A binder to this site, on a DUF1272 domain-containing protein from Flavobacteriaceae, faces a mixed chemical problem. Glutamates and lysines lie close together among polar and hydrophobic groups, so covering the surface means displacing water without leaving charges unpaired.

Target sequence: MAYGNHNKKISIMLEIRTVCEHCGKSLPNNSKEAMICSFECTYCKTCAQELFENVCPSCGGNFQPRPIRPKEMLVKYPPSIKKILSRKEQKQINTMKLKYVKLKPEER

Starting antibody Fv: VH: QVQLKQSGPGLVQPSQSLSITCTVSGFSHSDFIIHWVRQSPGKGLEWLGVILPEDRTYYNTPFTSRLSINKDNSKSQVFFKMNSLQSNDTAIYYCARKNLPNYIVRIYWGQGTLVTVSA VL: DILLTQSPVILSVSPGERVSFSCRASQSVEQVLHWYQQRTNGSPRLLIKYADALADGIPSRFSGSGSGTDFTLSINSVESEDIADYYCQQTWDNIWTFGAGTKLELK

Predicted structure:
């Protein structure tokens, strides 16, 4: 994974994305409203719970609250500067929901 | 367990305002989401609007000019206010919370508040 | 706007009979349609979510079917406790739209 240390795209830790990928709401490291899927897609609680109903529109997995990185650790390991905004179409959201919403996360 | 308790019944004069408090109990420190629905003999169940995290609100179109929903997360309370009531606003008003613990969609409803607008 | 039309307005049945409730949407909602029960003096109770999935704690005598614009709720053997009003609800566009309801009563 971190082999060679010359790979510009090495990701060896949880990436703290600071905006909701759907609506653009600010989600700083200490936000209690940030939700992540297993592929670290990051959304605000409204999008994850109300709109997506715990079905990630990209992967279909469930969401969990994002862990908060301690302030001391942010000096060495800051939040991502990437701005990922990919507003999902309602059809895409509903297609993924209909595929998985009836199943428990562990049975998807 | 999640419970929604609404303020008591209301008798409202025409053109006056309605105020209802919905108190949410349970083990939650999160910003929460409350929907409002009313039920009348003439129109059945009508969705009125929703209050979302950081006090964002969406109101059903017929109510946008006279509906105001606010909340106090520290008290776990949502405040519903509707202005300029007329006799056809007589209804039972409900608050409702949609919870998604894990995978299960559950909807918790308040007991309802009967609001009578005197004719 | 999405409109939901429920029929009939009233269903009269004897205990033990099978009964079906109809809901028609003015445009496709796929399977993003839900069913509620409301007993006299009670709050609405979710029965069926996403057209055909039983909500938690709902007896297996309830079932749902349909997709697109035409939906059915069924009770395969009506019990006295099932006397209530029944509503369909769509949330395809994140707006809660309800049908006008069907009343189930005993003969």
């Amino acid at each position: 994974m971190a082999y060679g240390n010359h790979n510009k795209k090495i990701s060896i830790m949880l990436e703290i994305r600071t905006v909701c990928e759907h609506c653009g709401k600010s989600l700083p490291n200490n936000s209690k409203e940030a939700m992540i899927c297993s592929f670290e897609c990051t959304y605000c609680k409204t999008c994850a719970q109300e709109l997506f109903e715990n079905v990630c529109p990209s992967c279909g997995g469930n969401f969990q609250p994002r862990p908060i990185r301690p302030k001391e650790m942010l000096v060495k390991y800051p939040p991502s500067i990437k701005k990922i905004l990919s507003r999902k179409e309602q059809k895409q959201i509903n297609t993924m929901k209909l595929k998985y919403v009836k199943l428990k996360p562990e049975e998807r | 367990q999640v419970q929604l308790k609404q303020s008591g019944p209301g008798l409202v004069q025409p053109s006056q305002s309605l105020s209802i408090t919905c108190t949410v109990s349970g083990f939650s420190h999160s910003d929460f989401i409350i929907h409002w629905v009313r039920q009348s003999p003439g129109k059945g169940l009508e969705w009125l609007g929703v209050i979302l995290p950081e006090d964002r609100t969406y109101y059903n179109t017929p109510f946008t000019s006279r509906l105001s929903i606010n909340k106090d997360n520290s008290k776990s309370q949502v405040f519903f206010k509707m202005n300029s009531l007329q006799s056809n606003d007589t209804a039972i008003y409900y608050c409702a919370r949609k919870n998604l613990p894990n995978y299960i969609v559950r909807i918790y409803w308040g007991q309802g508040t009967l609001v009578t607008v005197s004719a | 706007d999405i409109l939901l039309t429920q029929s009939p307005v009233i269903l009269s049945v004897s205990p033990g009979e099978r009964v079906s409730f109809s809901c028609r949407a003015s445009q496709s909602v796929e399977q993003v349609l839900h069913w509620y029960q409301q007993r006299t003096n009670g709050s609405p109770r979710l029965l069926i979510k996403y057209a055909d999935a039983l909500a938690d704690g709902i007896p297996s005598r309830f079932s749902g079917s349909g997709s697109g614009t035409d939906f059915t709720l069924s009770i395969n053997s009506v019990e006295s406790e099932d006397i209530a009003d029944y509503y369909c609800q769509q949330t395809w566009d994140n707006i809660w739209t309800f049908g006008a309801g069907t009343k189930l009563e005993l003969k």

Structures here are computed, and every effect on binding is a prediction rather than a measurement. Numbering is sequential along each chain, and binder residues are marked heavy or light. Each candidate is built from and compared with the reference, the best design so far.

## Candidate 1

What follows from heavy Ser30→Asp/Ile33→Thr/Glu54→Val with light Asn94→Leu? Heavy Ser30 has no steady contact, Ile33 packs against target Glu50, and Glu54 forms a salt bridge with target Lys25. Light Asn94 touches target Leu51 and hydrogen-bonds to Gln90.

Result: Predicted binding is essentially unchanged, and the reference stays. In a shifted pose, heavy Asp30 pairs with target Lys25, Thr33 hydrogen-bonds to target Glu50, and Val54 meets target Cys23 and Lys25. Light Leu94 loses the hydrogen bond, so gains and losses may cancel.

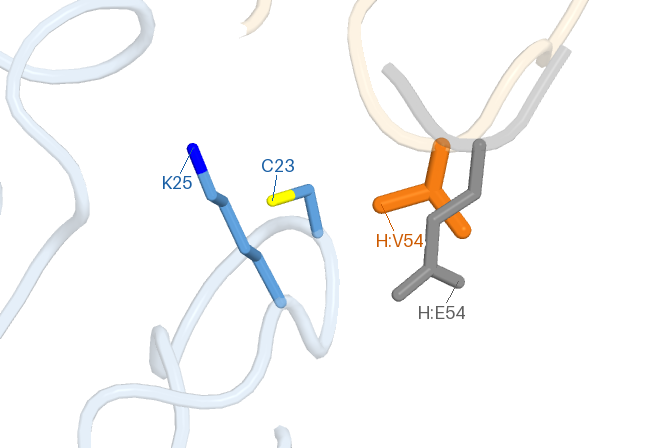
Heavy Glu54→Val near target Cys23 and Lys25, with the old binder overlaid on the new pose (old side chain gray, new orange, target residues blue). These views use one predicted model apiece and draw its polar contacts as dashes; some don't hold up in repeat predictions, and the text doesn't count them.

## Candidate 2

What does heavy Leu52→Tyr do? This CDR-H2 leucine rests against target Thr46.

Result: Predicted binding is improved, and this becomes the reference. The tyrosine makes no steady contact, but the pose shifts, bringing heavy His29 against target Lys45, and heavy Asp31 and Ile33 to target Thr46. The benefit is probably indirect.

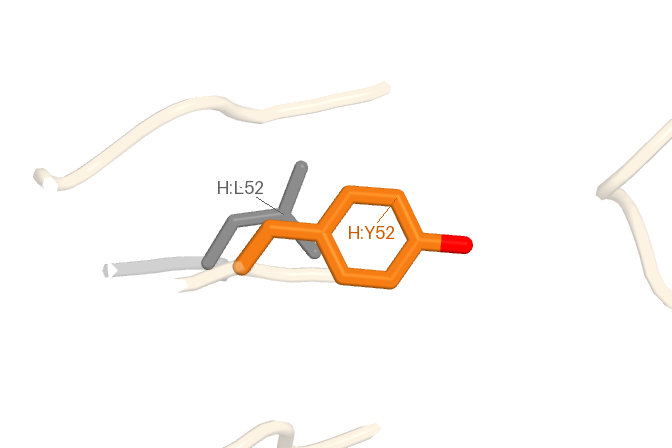
Heavy Leu52→Tyr, with the old binder overlaid on the new pose and no target residue near enough to draw.

## Candidate 3

How does heavy Glu54→Met fare? In the current pose, the glutamate lies against target Cys23 and Lys25 without its earlier salt bridge.

Result: The candidate is predicted to bind much more tightly and becomes the reference. Methionine covers target Cys23, Gly24 and Lys25. A flexible, uncharged side chain probably suits this loop because it packs without the cost of stripping water from an unpaired carboxylate.

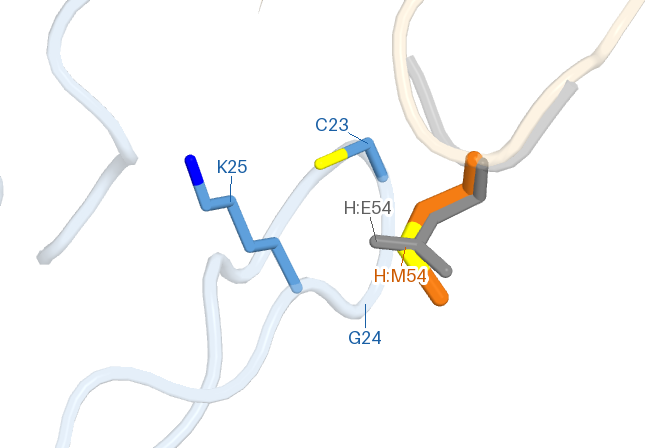
Heavy Glu54→Met beside target Cys23, Gly24 and Lys25.

## Candidate 4

What happens with heavy Ile33→Gln and light Tyr50→Lys/Ala53→Gln/Asn94→Tyr? Heavy Ile33 contacts target Thr46 and Glu50. Light Tyr50 hydrogen-bonds to target Glu53 and Lys97 and packs against Leu98 and Val101. Light Ala53 touches target Lys102, while light Asn94 grazes target Gln90.

Result: The predicted effect is strongly negative, and the candidate is dropped. No reliable pose emerges. Replacing the tyrosine with a positive charge near target lysines could contribute, but no substitution is isolated.

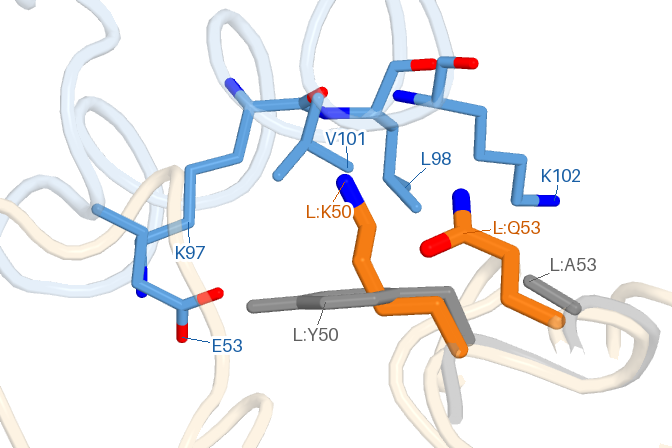
Light Tyr50→Lys/Ala53→Gln overlaid on the reference pose, with target Glu53, Lys97, Leu98, Val101 and Lys102.

## Candidate 5

What about heavy Ile33→Trp/Tyr52→Arg/Tyr103→Phe with light Glu30→Val? Heavy Ile33 sits on target Thr46 and Glu50, Tyr52 skims target Leu51 and Gln90, and Tyr103 meets target Asn54. Light Glu30 touches target Leu98.

Result: This is a poorer predicted binder, so the reference stays. Heavy Phe103 and light Val30 keep the old contacts, and heavy Arg52 finds no steady partner. Heavy Trp33 trades its earlier contacts for target Leu51, suggesting that the ring may be too bulky here.

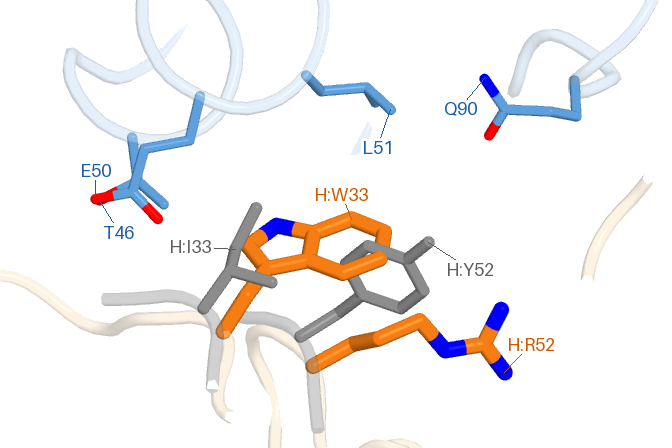
Heavy Ile33→Trp/Tyr52→Arg with target Thr46, Glu50, Leu51 and Gln90.

## Candidate 6

How do heavy Pro53→Leu/Tyr103→Asn and light Asp52→Arg/Trp92→Gly act together? Heavy Pro53 packs against target Cys23 and Thr46, and Tyr103 against target Asn54. Light Asp52 pairs with target Lys102, and Trp92 covers target Lys91 and Asn94.

Result: Predicted binding is sharply reduced, and nothing is kept. Heavy Leu53 retains the proline's partners, but the other three positions make only glancing contact. Losing a salt bridge and two aromatic surfaces plausibly adds up.

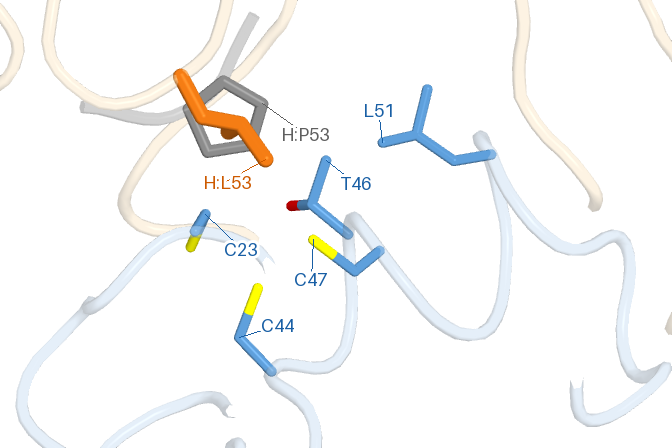
Heavy Pro53→Leu among target Cys23, Cys44, Thr46, Cys47 and Leu51.

## Candidate 7

What comes of heavy Tyr52→Leu/Asn99→Val with light Glu30→Leu/Trp96→Thr? Heavy Tyr52 lies near target Leu51 and Gln90, and Asn99 brushes target Gln49 and Glu50. Light Glu30 touches target Leu98, while Trp96 has no steady partner.

Result: The predicted effect is neutral, and the reference stands. Light Leu30 still meets target Leu98, and the other new residues contribute little contact. Heavy Tyr52 appears dispensable in this combination, despite its earlier benefit.

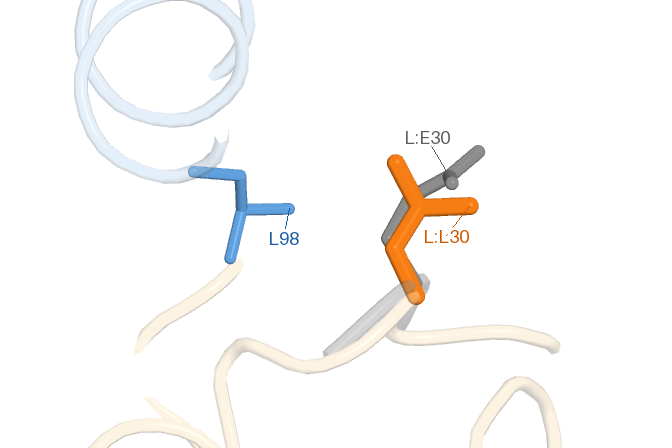
Light Glu30→Leu beside target Leu98.

## Candidate 8

What is the effect of heavy Asp31→Ser/Lys98→Ile/Tyr103→Asp with light Tyr50→Val? Heavy Asp31 makes a backbone hydrogen bond with target Thr46, Lys98 a salt bridge with target Glu53, and Tyr103 touches target Asn54. Light Tyr50 also hydrogen-bonds to target Glu53.

Result: The candidate badly underperforms in silico and is discarded. Its pose is too uncertain to assign contacts, though removing both partners of target Glu53 is a plausible cause.

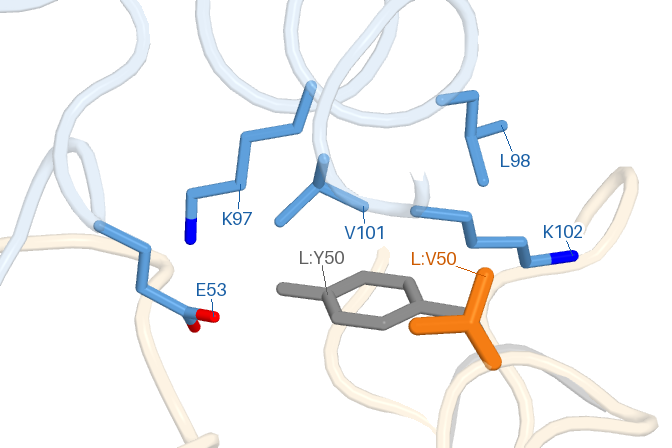
Light Tyr50→Val overlaid on the reference pose, with target Glu53, Lys97, Leu98, Val101 and Lys102.

## Candidate 9

What does light Asp93→Thr change? This CDR-L3 aspartate only grazes target Gln90 and Lys91.

Result: Predicted binding is about the same, so the reference stays. Threonine brushes the same residues and target Asn94, suggesting that the negative charge matters little here.

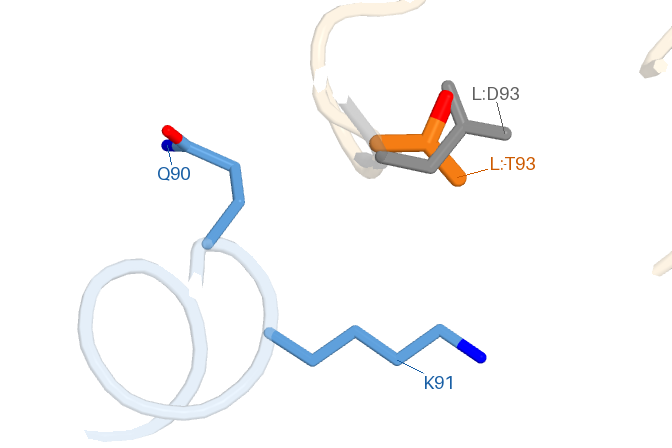
Light Asp93→Thr near target Gln90 and Lys91.

## Candidate 10

How do heavy Tyr58→Asp/Asn99→Thr/Pro101→Ile and light Trp96→Val fare? Heavy Asn99, in CDR-H3, lightly touches target Gln49 and Glu50. The others make no steady target contact.

Result: This is a better predicted binder, and all four substitutions enter the reference. Heavy Thr99 packs against and hydrogen-bonds to target Glu50, which also gains packing from heavy Arg97. The other new residues still lack steady contacts. A hydroxyl suits a carboxylate and may explain the gain, but threonine is not tested alone.

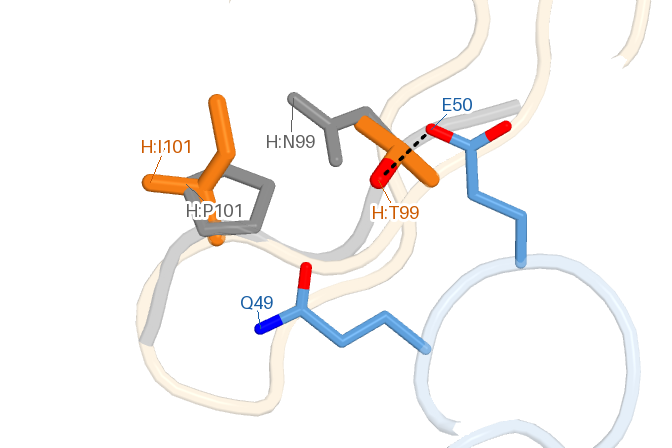
Heavy Asn99→Thr/Pro101→Ile with target Gln49 and Glu50.

## Candidate 11

What does heavy Lys98→Asp do? The lysine forms a salt bridge with target Glu53 but also lies near the like charge of target Lys97.

Result: The candidate is predicted to bind more weakly and is not kept. Aspartate merely grazes target Glu50, and light Lys49 now pairs with target Glu53. The nearby glutamates probably make a positive charge preferable here.

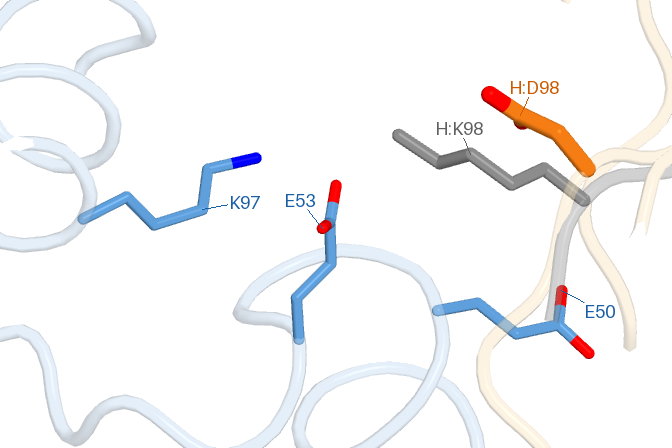
Heavy Lys98→Asp with target Glu50, Glu53 and Lys97.

## Candidate 12

What happens with light Tyr50→Val alone? This CDR-L2 tyrosine hydrogen-bonds to target Glu53 and Lys97 and packs against both, as well as Val101 and Lys102.

Result: Predicted binding is reduced, and the tyrosine stays. Valine touches target Leu98 and Lys102 and preserves a backbone hydrogen bond to the latter. It loses target Glu53 and Lys97, presumably for lack of reach and a hydroxyl.

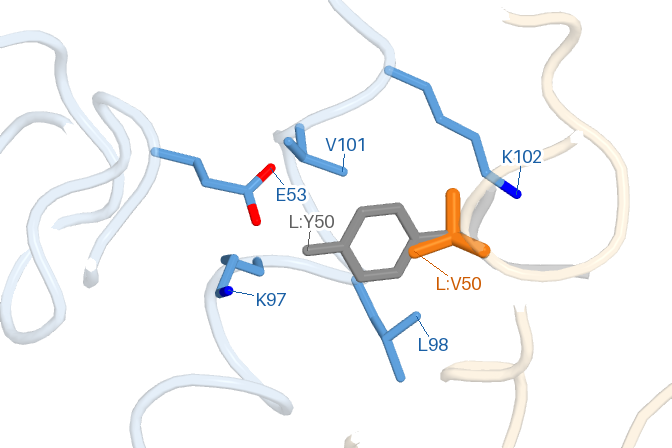
Light Tyr50→Val with target Glu53, Lys97, Leu98, Val101 and Lys102.

## Candidate 13

How does light Val32→Thr compare? This CDR-L1 valine rests against target Asn94 and Leu98.

Result: Predicted binding is effectively unchanged, as is the reference. The similarly shaped threonine keeps both contacts, so shape may matter more than polarity here.

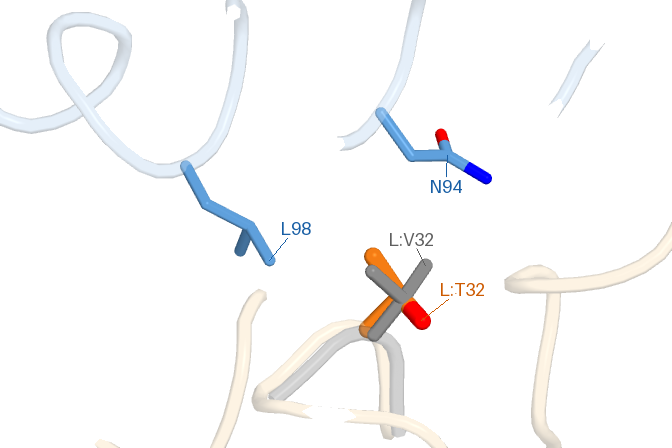
Light Val32→Thr beside target Asn94 and Leu98.

## Candidate 14

What follows from heavy Pro53→Phe? The proline sits against target Cys23 and Thr46.

Result: This is a far poorer predicted binder, and proline is retained. Phenylalanine adds contact with target Cys47, but heavy Ile33 loses its packing on target Thr46 and Glu50, and heavy Ser30 its hydrogen bond to target Glu33. The large ring probably displaces its neighbors, and proline's backbone constraint may also be missed.

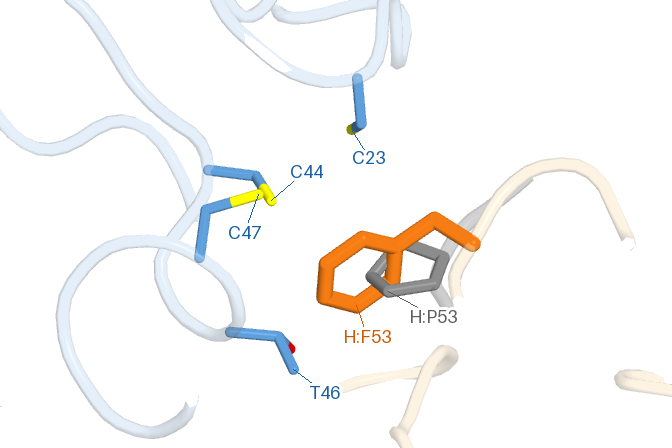
Heavy Pro53→Phe among target Cys23, Cys44, Thr46 and Cys47.

## Candidate 15

What about heavy Ser28→Asn/Tyr103→Trp with light Tyr50→Ser/Asp93→Asn? Heavy Ser28 hydrogen-bonds to target Lys45, and Tyr103 touches target Asn54. Light Tyr50 bridges target Glu53 and Lys97, while Asp93 skims target Gln90 and Lys91.

Result: The predicted effect is negative, and the reference stands. Heavy Trp103 and light Asn93 preserve the old contacts, but heavy Asn28 loses the hydrogen bond and light Ser50 only brushes target Leu98 and Lys102. The loss of tyrosine's reach is a likely contributor, as with valine.

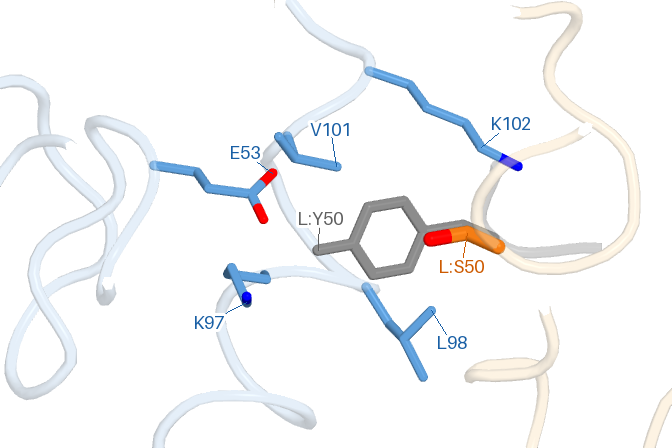
Light Tyr50→Ser with target Glu53, Lys97, Leu98, Val101 and Lys102.

## The final design

Candidate 10 is the best overall and is predicted to bind much more tightly than the start, with a confidently modelled interface. It carries heavy Leu52→Tyr/Tyr58→Asp/Glu54→Met/Asn99→Thr/Pro101→Ile and light Trp96→Val.

Final sequence: VH: QVQLKQSGPGLVQPSQSLSITCTVSGFSHSDFIIHWVRQSPGKGLEWLGVIYPMDRTDYNTPFTSRLSINKDNSKSQVFFKMNSLQSNDTAIYYCARKTLINYIVRIYWGQGTLVTVSA VL: DILLTQSPVILSVSPGERVSFSCRASQSVEQVLHWYQQRTNGSPRLLIKYADALADGIPSRFSGSGSGTDFTLSINSVESEDIADYYCQQTWDNIVTFGAGTKLELK

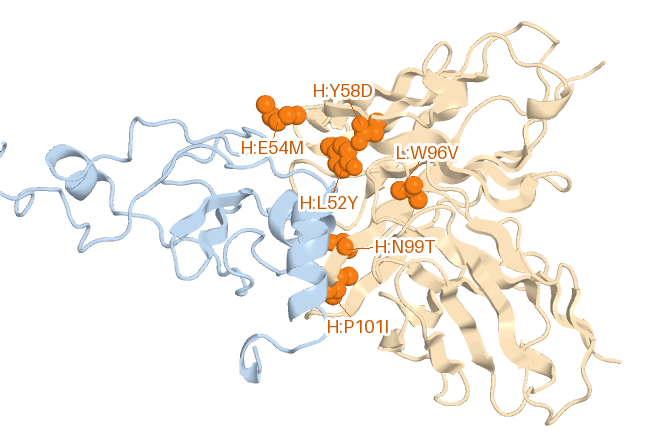
The final complex, with the target pale blue, the binder pale orange and side chains that differ from the start as orange spheres.

## What the target wants

Single substitutions give the clearest guidance. The predictions favor a flexible, uncharged methionine at heavy 54 over the target's Cys23–Lys25 loop, with a compact proline at heavy 53. For target Glu53, they favor a positive charge at heavy 98 and a tyrosine at light 50, which also reaches target Lys97.

With less direct support, they favor heavy Ile33, Arg97 and Thr99 around target Glu50, an acid at light 52 for target Lys102, and a broad aromatic at light 92 over target Lys91 and Asn94. Light 32 and 93 tolerate threonine. The predictions argue against bulk at heavy 53, negative charge at heavy 98 and short side chains at light 50.